Designing a Minibinder for a Bacterial Alcohol Dehydrogenase

The site on this bacterial alcohol dehydrogenase posed a mixed chemical problem. A binder had to cover glycine-rich loops that offered few side chains, fit a helix bearing methionines and a tyrosine, and accommodate charged groups among the nonpolar ones. All structures and outcomes here were computed: each verdict came from a model's prediction of the interface, with no assay behind it.

Target sequence: MKDFKGKVAVVTGGASGVGRALATLLAKEGAKVVVSDIETTALDNVITDLKASGYECYGQKADVTDGDSMKALADATLEEYGAIHLVFANAGVGTGEGGMMWDYDVNDWEWGFRVNTWGVIHTINAFMPKLVEQNEEAHFVVTGSGNGAFLMMPNTPIYTATKAAVQAITENLYFQCLMSQSPVKVSALFPGPHVVNSGIFNSERNRPEDLPMDPDKPNSGITSVDDMKTMMAEYGRTLETTEPEEVAEFALQELKEDKFWIAPTSEKSKAAFRQRADWILNAENPTPPDVL

Starting binder: SVKELIAQIPRATPDEIIEILKSYDLRDLSKEEMKALAFNLNAKTSDPASEEHRRKIVEFLKEQGSDEIADIFIFYMFSPFANFSF

Co-folded model of the target and the binder:
């Protein structure tokens, strides 16, 4: 999409982190931005700030785990702005993983999949029919992760599994759009290259009441990037981070080039992915990823 | 053997980890053995109540000259998403 002026963009998980940075930058580029999130206070704050800057925006509480909520968001977007040109399926959670996966609470598995995987499915079901019917250039952008798409991380098996499913969904959505000659373009967004300075580690604040945490089951208890920085500093280490604004800038740059892979890369990450591919191709037993 | 060491960790309490580690020679571990040990140490001590245990394990490993094992253990504590720098 060469120009965002006058385009209508919908961002899920748009009240904080990468989603807020995407919404803010799109608005600055002249887009009409629909920001959705489960967190109403954060949503009200971002809408107030965008309107104070003179930007065209609309805020709606939406729960990506609820298919009817996502359909209502699509309908409200069309009612407010008459079209949809960009959809960012960006909402996601971390469940605070730690320990052996066979000891994890089933509620953590359910919660991770409900948001990270089913949230994408509900966004597709709500928005793709509208984009296809509209039959003009549009972009559907899914926030993936290298954990699950390229590497299998043994210390985060829930998150890795949810994002592996998301990657398969995203690639097949892209293929179906190509094979149907749709003007809808699909992208996979990989936040990084470092730990993104976002609220994903404080996802517990949004845990649904029907999936309570079991205090007797393993959980890391990490609730912020600041907690991680403090822990690393105790060991004489500095945590490198990526700011959400850097992710948003890179994403919009790559969307102007109609890129499917919106992925900042490193030589270390490329080498790890090639090694995994070599094990598959040669039917060799894999070893755990090298982490240093 | 390192296989016996790694097999003991899931059965131990966090309080028992240091004494178990003292019973073994950690100097000649392969890269795969170091990753396996560090992963199991983290999995046993990943909860918030084990913060002091994690600190003591890192200190012990460094005092024994097992800095690479300590670094992998530290990595597993707080970088579930940091590995994947594109």
């Amino acid at each position: 999409m060469k120009d965002f002026k006058g385009k209508v963009a919908v961002v899920t998980g748009g009240a904080s982190g990468v989603g807020r940075a995407l919404a803010t930058l799109l608005a600055k580029e002249g887009a009409k931005v629909v920001v959705s999130d489960i967190e109403t206070t954060a949503l009200d704050n971002v809408i107030t700030d965008l309107k104070a800057s003179g930007y065209e925006c609309y805020g709606q509480k939406a729960d990506v785990t609820d298919g009817d909520s996502m359909k209502a968001l699509a309908d409200a977007t069309l009612e407010e702005y008459g079209a949809i040109h960009l959809v960012f399926a960006n909402a996601g959670v971390g469940t605070g993983e730690g320990g052996m996966m066979w000891d994890y609470d089933v509620n953590d598995w359910e919660w991770g999949f409900r948001v990270n995987t089913w949230g994408v499915i509900h966004t597709i079901n709500a928005f793709m029919p509208k984009l296809v019917e509209q039959n003009e250039e549009a972009h559907f952008v899914v926030t993936g992760s290298g954990n699950g798409a390229f590497l299998m991380m043994p210390n985060t098996p829930i998150y890795t599994a949810t994002k592996a499913a998301v990657q398969a969904i995203t690639e097949n959505l892209y293929f179906q759009c190509l094979m149907s000659q749709s003007p809808v373009k699909v992208s996979a967004l990989f936040p990084g290259p470092h730990v993104v300075n976002s609220g994903i580690f404080n996802s517990e604040r949004n845990r649904p009441e029907d999936l309570p945490m079991d205090p007797d089951k393993p959980n890391s208890g990490i609730t912020s990037v600041d907690d991680m920085k403090t822990m690393m500093a105790e060991y004489g280490r500095t945590l490198e981070t990526t700011e959400p604004e850097e992710v948003a800038e890179f994403a919009l740059q790559e969307l102007k080039e109609d890129k499917f892979w919106i992925a900042p890369t490193s030589e270390k990450s490329k080498a790890a992915f090639r090694q995994r591919a070599d094990w598959i191709l040669n039917a060799e037993n894999p070893t755990p990823p090298d982490v240093l | 053997s390192v296989k016996e060491l790694i097999a003991q960790i899931p059965r131990a309490t966090p309080d028992e980890i240091i004494e178990i580690l003292k019973s073994y020679d950690l100097r000649d571990l392969s890269k795969e053995e170091m990753k396996a040990l560090a992963f199991n140490l983290n999995a046993k001590t990943s909860d918030p109540a084990s913060e002091e245990h994690r600190r003591k394990i890192v200190e012990f490993l460094k005092e024994q000259g097992s800095d690479e094992i300590a670094d992998i253990f530290i990595f597993y504590m707080f970088s579930p998403f940091a590995n994947f720098s594109f």

Residues numbered up to 86 belong to the binder, and every higher number denotes the target. Each design was compared with the template, the best sequence found up to that point.

1. S46H+E51H replaced a serine lying against G98 and a glutamate near the like-charged E234. Predicted affinity was essentially unchanged, and the starting template stayed. H46 reached P218 as well as G98, while H51 only grazed Y235. Any benefit from easing the repulsion may have been offset by the loss of binder K31's salt bridge to D290.

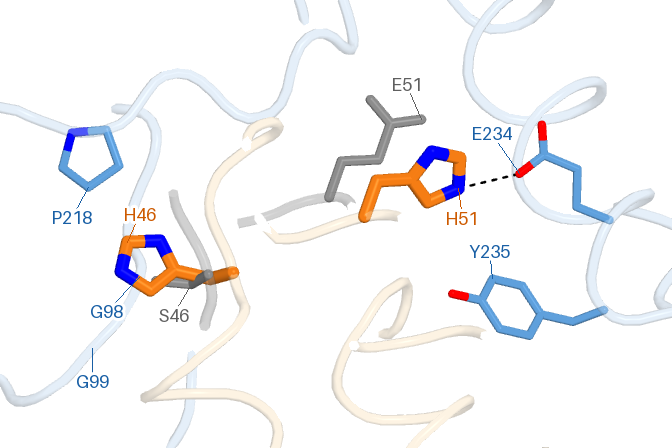
S46H+E51H near target G98, P218, E234 and Y235, with old side chains gray, new ones orange and target residues blue. Only one of the repeated predictions is pictured each time, with dashes for its possible hydrogen bonds; some don't hold up in repeat predictions, and the text doesn't count them.

2. P48Q+F81W changed a loop proline touching S220 and G221 and a phenylalanine against Y159 and F201. The prediction was level with the template, which was kept. Q48 formed a backbone hydrogen bond with N219, and W81 met I200, F201 and M228, apparently trading one set of contacts for an equivalent one.

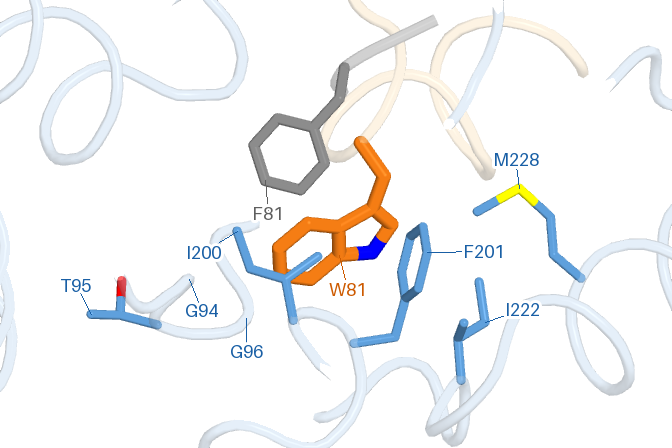
F81W beside target I200, F201 and M228.

3. K35H+R54I altered a lysine that paired with D290 and hydrogen-bonded to the P288 backbone, along with an arginine that brushed Y235. The modelled interface deteriorated. I54 found M231, but H35 merely rested on P288. Shorter and mostly uncharged, histidine was probably a poor substitute for lysine here.

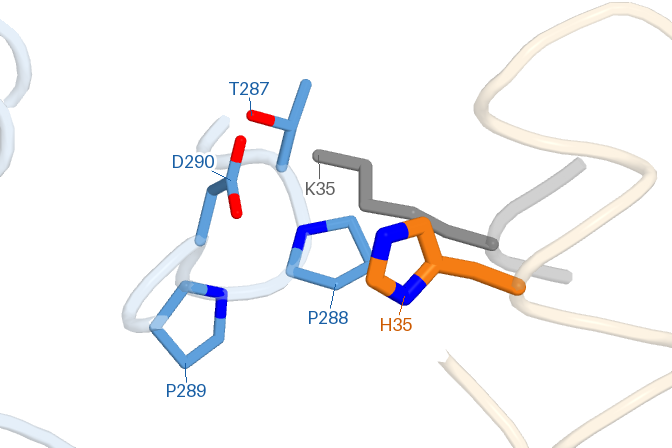
K35H beside target P288 and D290.

4. S46F+P48K revisited the serine at G98 and the proline at S220 and G221. This design came out ahead in the prediction and became the template. F46 covered G98, G99 and P218, and K48 made a backbone hydrogen bond with N219. Glycines leave the main chain exposed to a flat ring, so F46 was a plausible contributor, particularly as Q48 had made the same bond without a net gain. Neither substitution was tested alone, however.

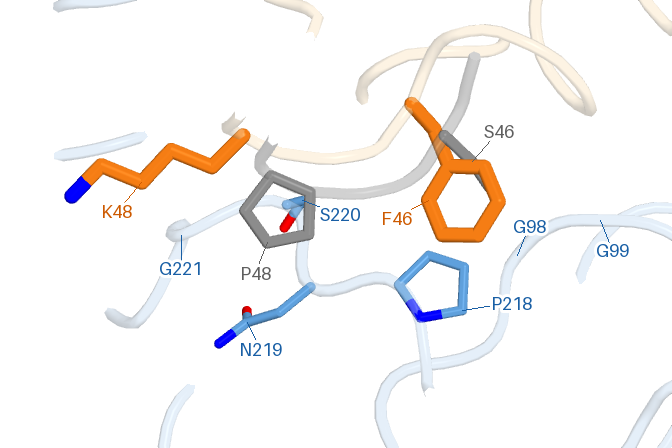
S46F+P48K along target G98, G99, P218 and N219.

5. F46A+M77L removed that ring from G98, G99 and P218 and changed a methionine lying on Y235. Predicted affinity fell. A46 bonded to N219 through its backbone but packed only against G98, and L77 scarcely reached I222 and M231. Reduced nonpolar coverage at either position could have been responsible.

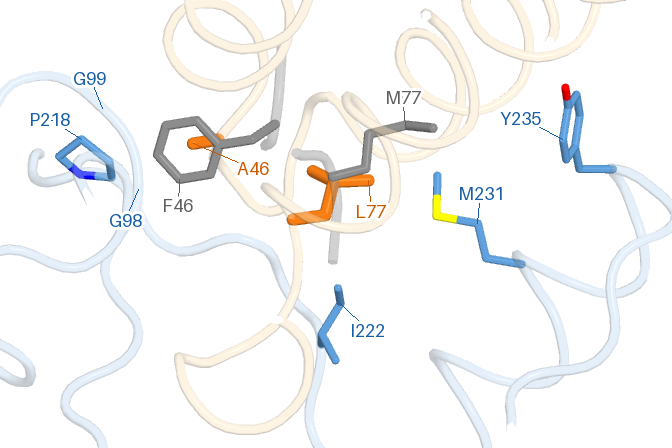
F46A+M77L with target G98, G99, P218, M231 and Y235.

6. E51I+F75S replaced the glutamate near E234 and a phenylalanine resting on V291. The predicted effect was neutral, so neither was retained. I51 made little contact, while S75 hydrogen-bonded to R237 and touched L292, perhaps compensating for the missing ring. Removing the like charge at position 51 had again brought no net benefit.

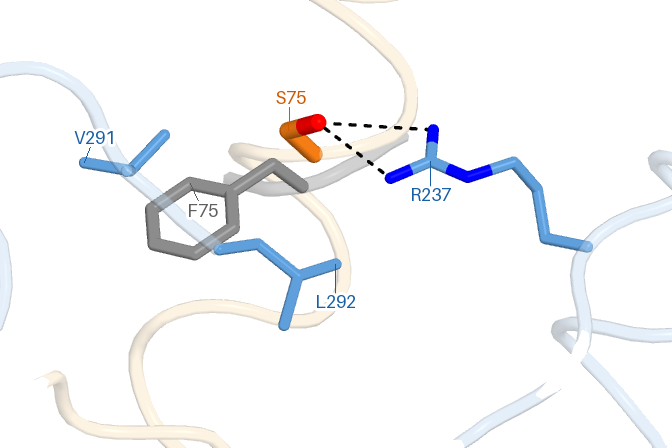
F75S near target R237, V291 and L292.

7. D47N+R55Y+D71Y+F81L changed four residues: D47 touched P218 and bonded to the N219 backbone, R55 paired with E234, D71 paired with R237, and F81 lay against F201, I222 and M228. The design came out behind in the prediction. Both tyrosines found packing partners, and L81 met Y159, I200 and F201, but this apparently did not repay the loss of the hydrogen bond and both salt bridges.

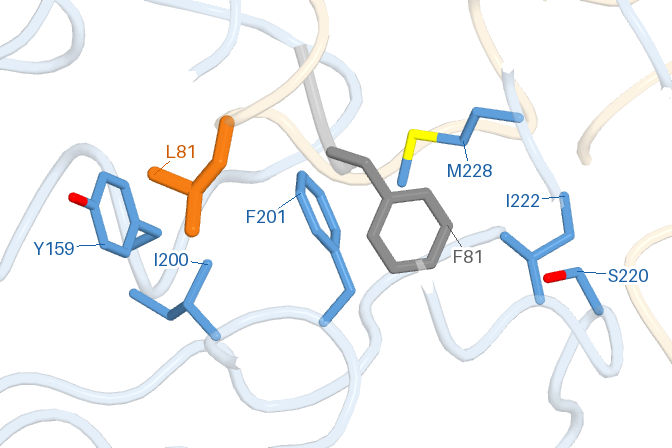
F81L among target Y159, I200, F201, I222 and M228.

8. F46P+F86L exchanged the ring over the glycine loop and the terminal phenylalanine, which packed against F150, T265 and F273 and made backbone bonds to P264 and T265. Predicted affinity was lower. P46 kept G98 and P218 but lost G99, while L86 only skimmed S145 and F190. The terminal ring may have been needed to seat the binder's tail, although the proline could also have contributed.

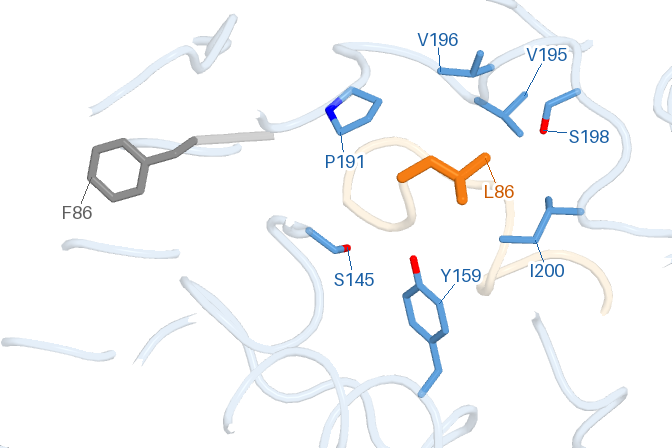
F86L, with the old binder laid onto the new pose, near target S145, Y159, P191 and V195.

9. K35Q+F75W replaced the lysine bound to P288 and D290 and the phenylalanine on V291. The predicted effect was negative. W75 packed against M153, V291 and L292 and bonded to the V291 backbone, whereas Q35 made only glancing contacts. As with histidine, losing the lysine's interactions was the likelier cause.

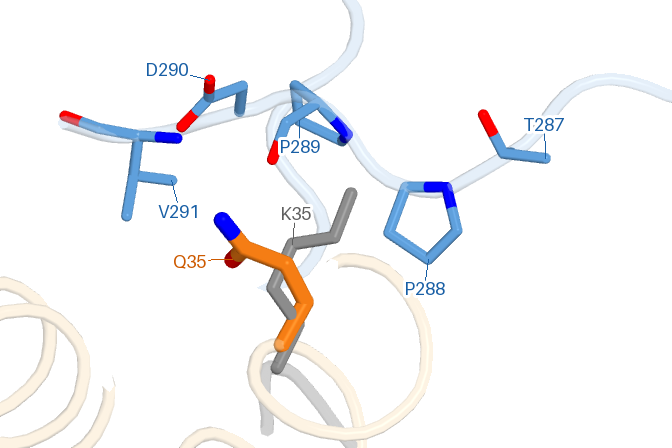
K35Q facing target T287 to V291.

10. F39D+D71N substituted a phenylalanine set against M100, P154 and N155 and the aspartate paired with R237. The modelled interface deteriorated sharply. No reliable pose emerged, so new contacts could not be assigned. Placing a carboxylate on a largely nonpolar patch would be expected to cost binding, as would neutralizing a salt bridge.

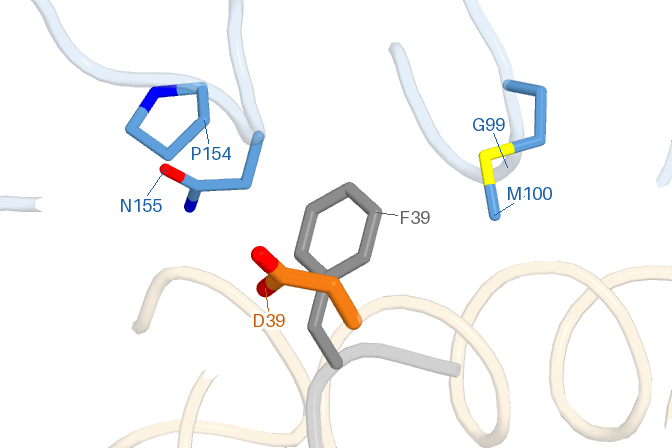
F39D, with the variant laid onto the template's pose, beside target M100, P154 and N155.

11. D67N+Y76E+F81W+F84Y altered an aspartate with no stable target contact and three aromatic residues. Y76 had touched N155, F81 had met F201, I222 and M228, and F84 had packed against L151, M153 and V291. Predicted affinity dropped. N67 remained uninvolved, E76 hydrogen-bonded to N155 and W81 kept F201 and M228, but Y84 had no steady partner. Since W81 had been tolerated earlier, the added hydroxyl at position 84 was a reasonable suspect.

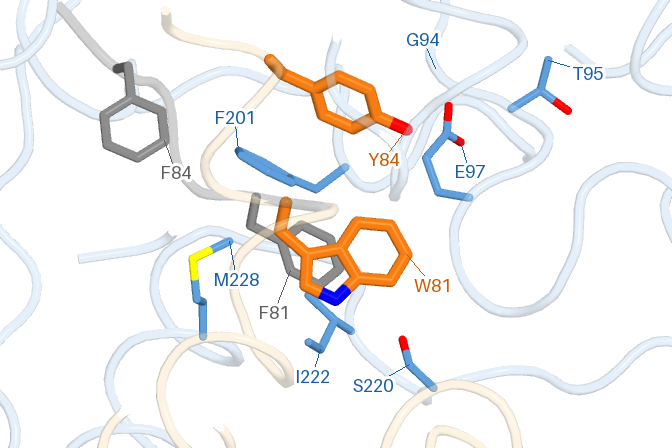
F84Y and F81W, with the old binder laid onto the new pose, near target G94, F201, I222 and M228.

12. E32N+A43V+D71V+F81L changed a glutamate on T287 and near D290, an alanine on G99, the aspartate paired with R237, and the ring against F201, I222 and M228. The result came out behind in the prediction. N32 kept T287 and V43 added M100, but V71 could only pack against R237, and L81 hardly reached F201. Lost charge pairing and thinner packing probably outweighed the gain.

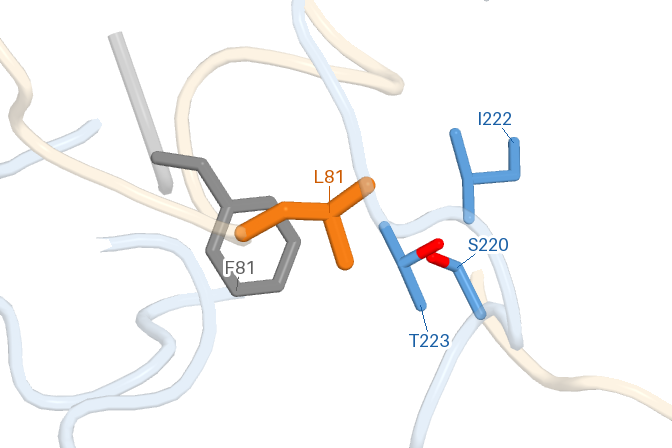
F81L, with the old binder laid onto the new pose, near target S220, I222 and T223.

13. F39W+F46L+D71E+I74A replaced the rings on M100 and the glycine loop, the partner of R237, and an isoleucine on Y235. Predicted affinity fell steeply. W39 and A74 kept their predecessors' partners, L46 lost G99, and E71 formed no salt bridge despite its charge. That pairing may depend on side-chain length, but the contacts did not fully explain so large a decline.

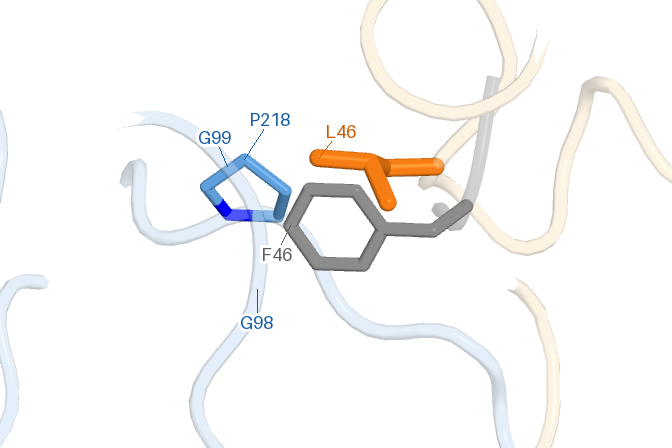
F46L over target G98, G99 and P218.

14. K35E+D47N+R54N+I72V altered the lysine paired with D290, the aspartate bonded to N219, an arginine grazing M231 and Y235, and an isoleucine on V291 and L292. The predicted effect was strongly negative. E35 now set a like charge beside D290, both asparagines made only faint contact, and V72 lost V291. Turning attraction into repulsion probably accounted for much of the damage.

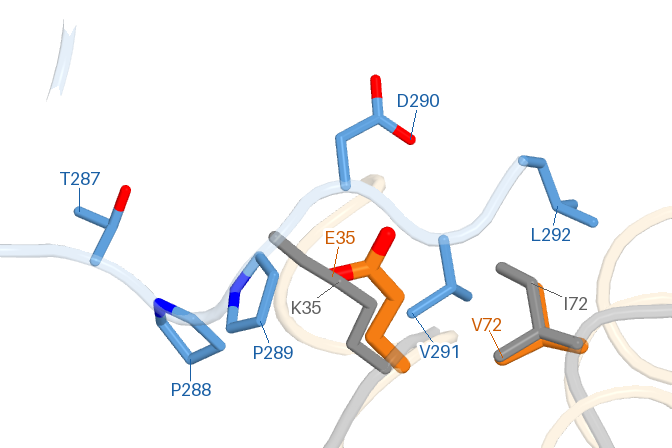
K35E+I72V along target P288, D290, V291 and L292.

15. K31R+R55L+A82Y+N83S changed a lysine now only brushing D290, the arginine on E234 and Y235, an alanine whose backbone bonded to N147, and an asparagine loosely placed near S145 and N147. The modelled interface improved, and this became the template. R31 paired with D290, while L55 kept Y235 but gave up the salt bridge. Y82 packed against V195, M228 and L239, and S83 hydrogen-bonded to N147 and T156 and, through its backbone, to S145. A large ring filling nonpolar space beside a small, well-fitted polar group offered a likely explanation, though the individual contributions were not separated.

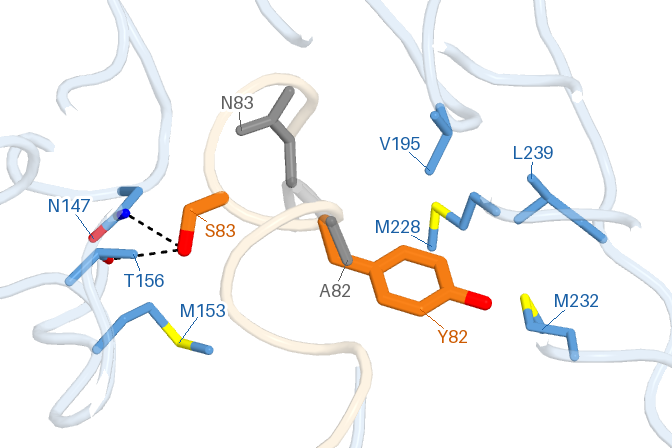
N83S+A82Y among target N147, T156, V195, M228 and L239.

This last design was the best overall. It carried K31R+S46F+P48K+R55L+A82Y+N83S, had a confidently modelled interface, and came out far ahead of the start in the prediction.

Final binder: SVKELIAQIPRATPDEIIEILKSYDLRDLSREEMKALAFNLNAKTFDKASEEHRLKIVEFLKEQGSDEIADIFIFYMFSPFYSFSF

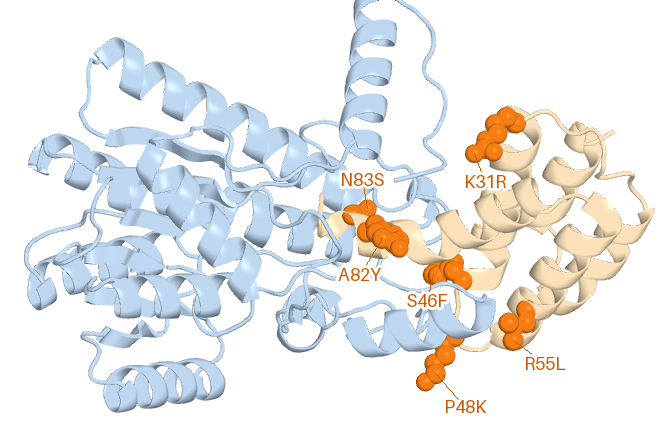
The final complex, with the target pale blue, the binder pale orange and side chains that differ from the start shown as orange spheres.

The predictions favored a binder with positive charge toward target D290, from K35 and R31, and an aspartate at position 71 facing R237. They favored phenylalanine at 39 against M100 and P154, and at 46 across G98, G99 and P218. Near the binder's C terminus, the preferred design placed aromatic residues at 78, 81, 82, 84 and 86 against largely nonpolar surfaces, with a small hydrogen-bonding serine at 83. Positions 51 and 75 appeared more tolerant. The changes to avoid, each inferred from combined substitutions, were loss or reversal of the charge at 35, replacement of D71, an acid at 39, nonaromatic residues at 46, 81 or 86, and an added hydroxyl at 84.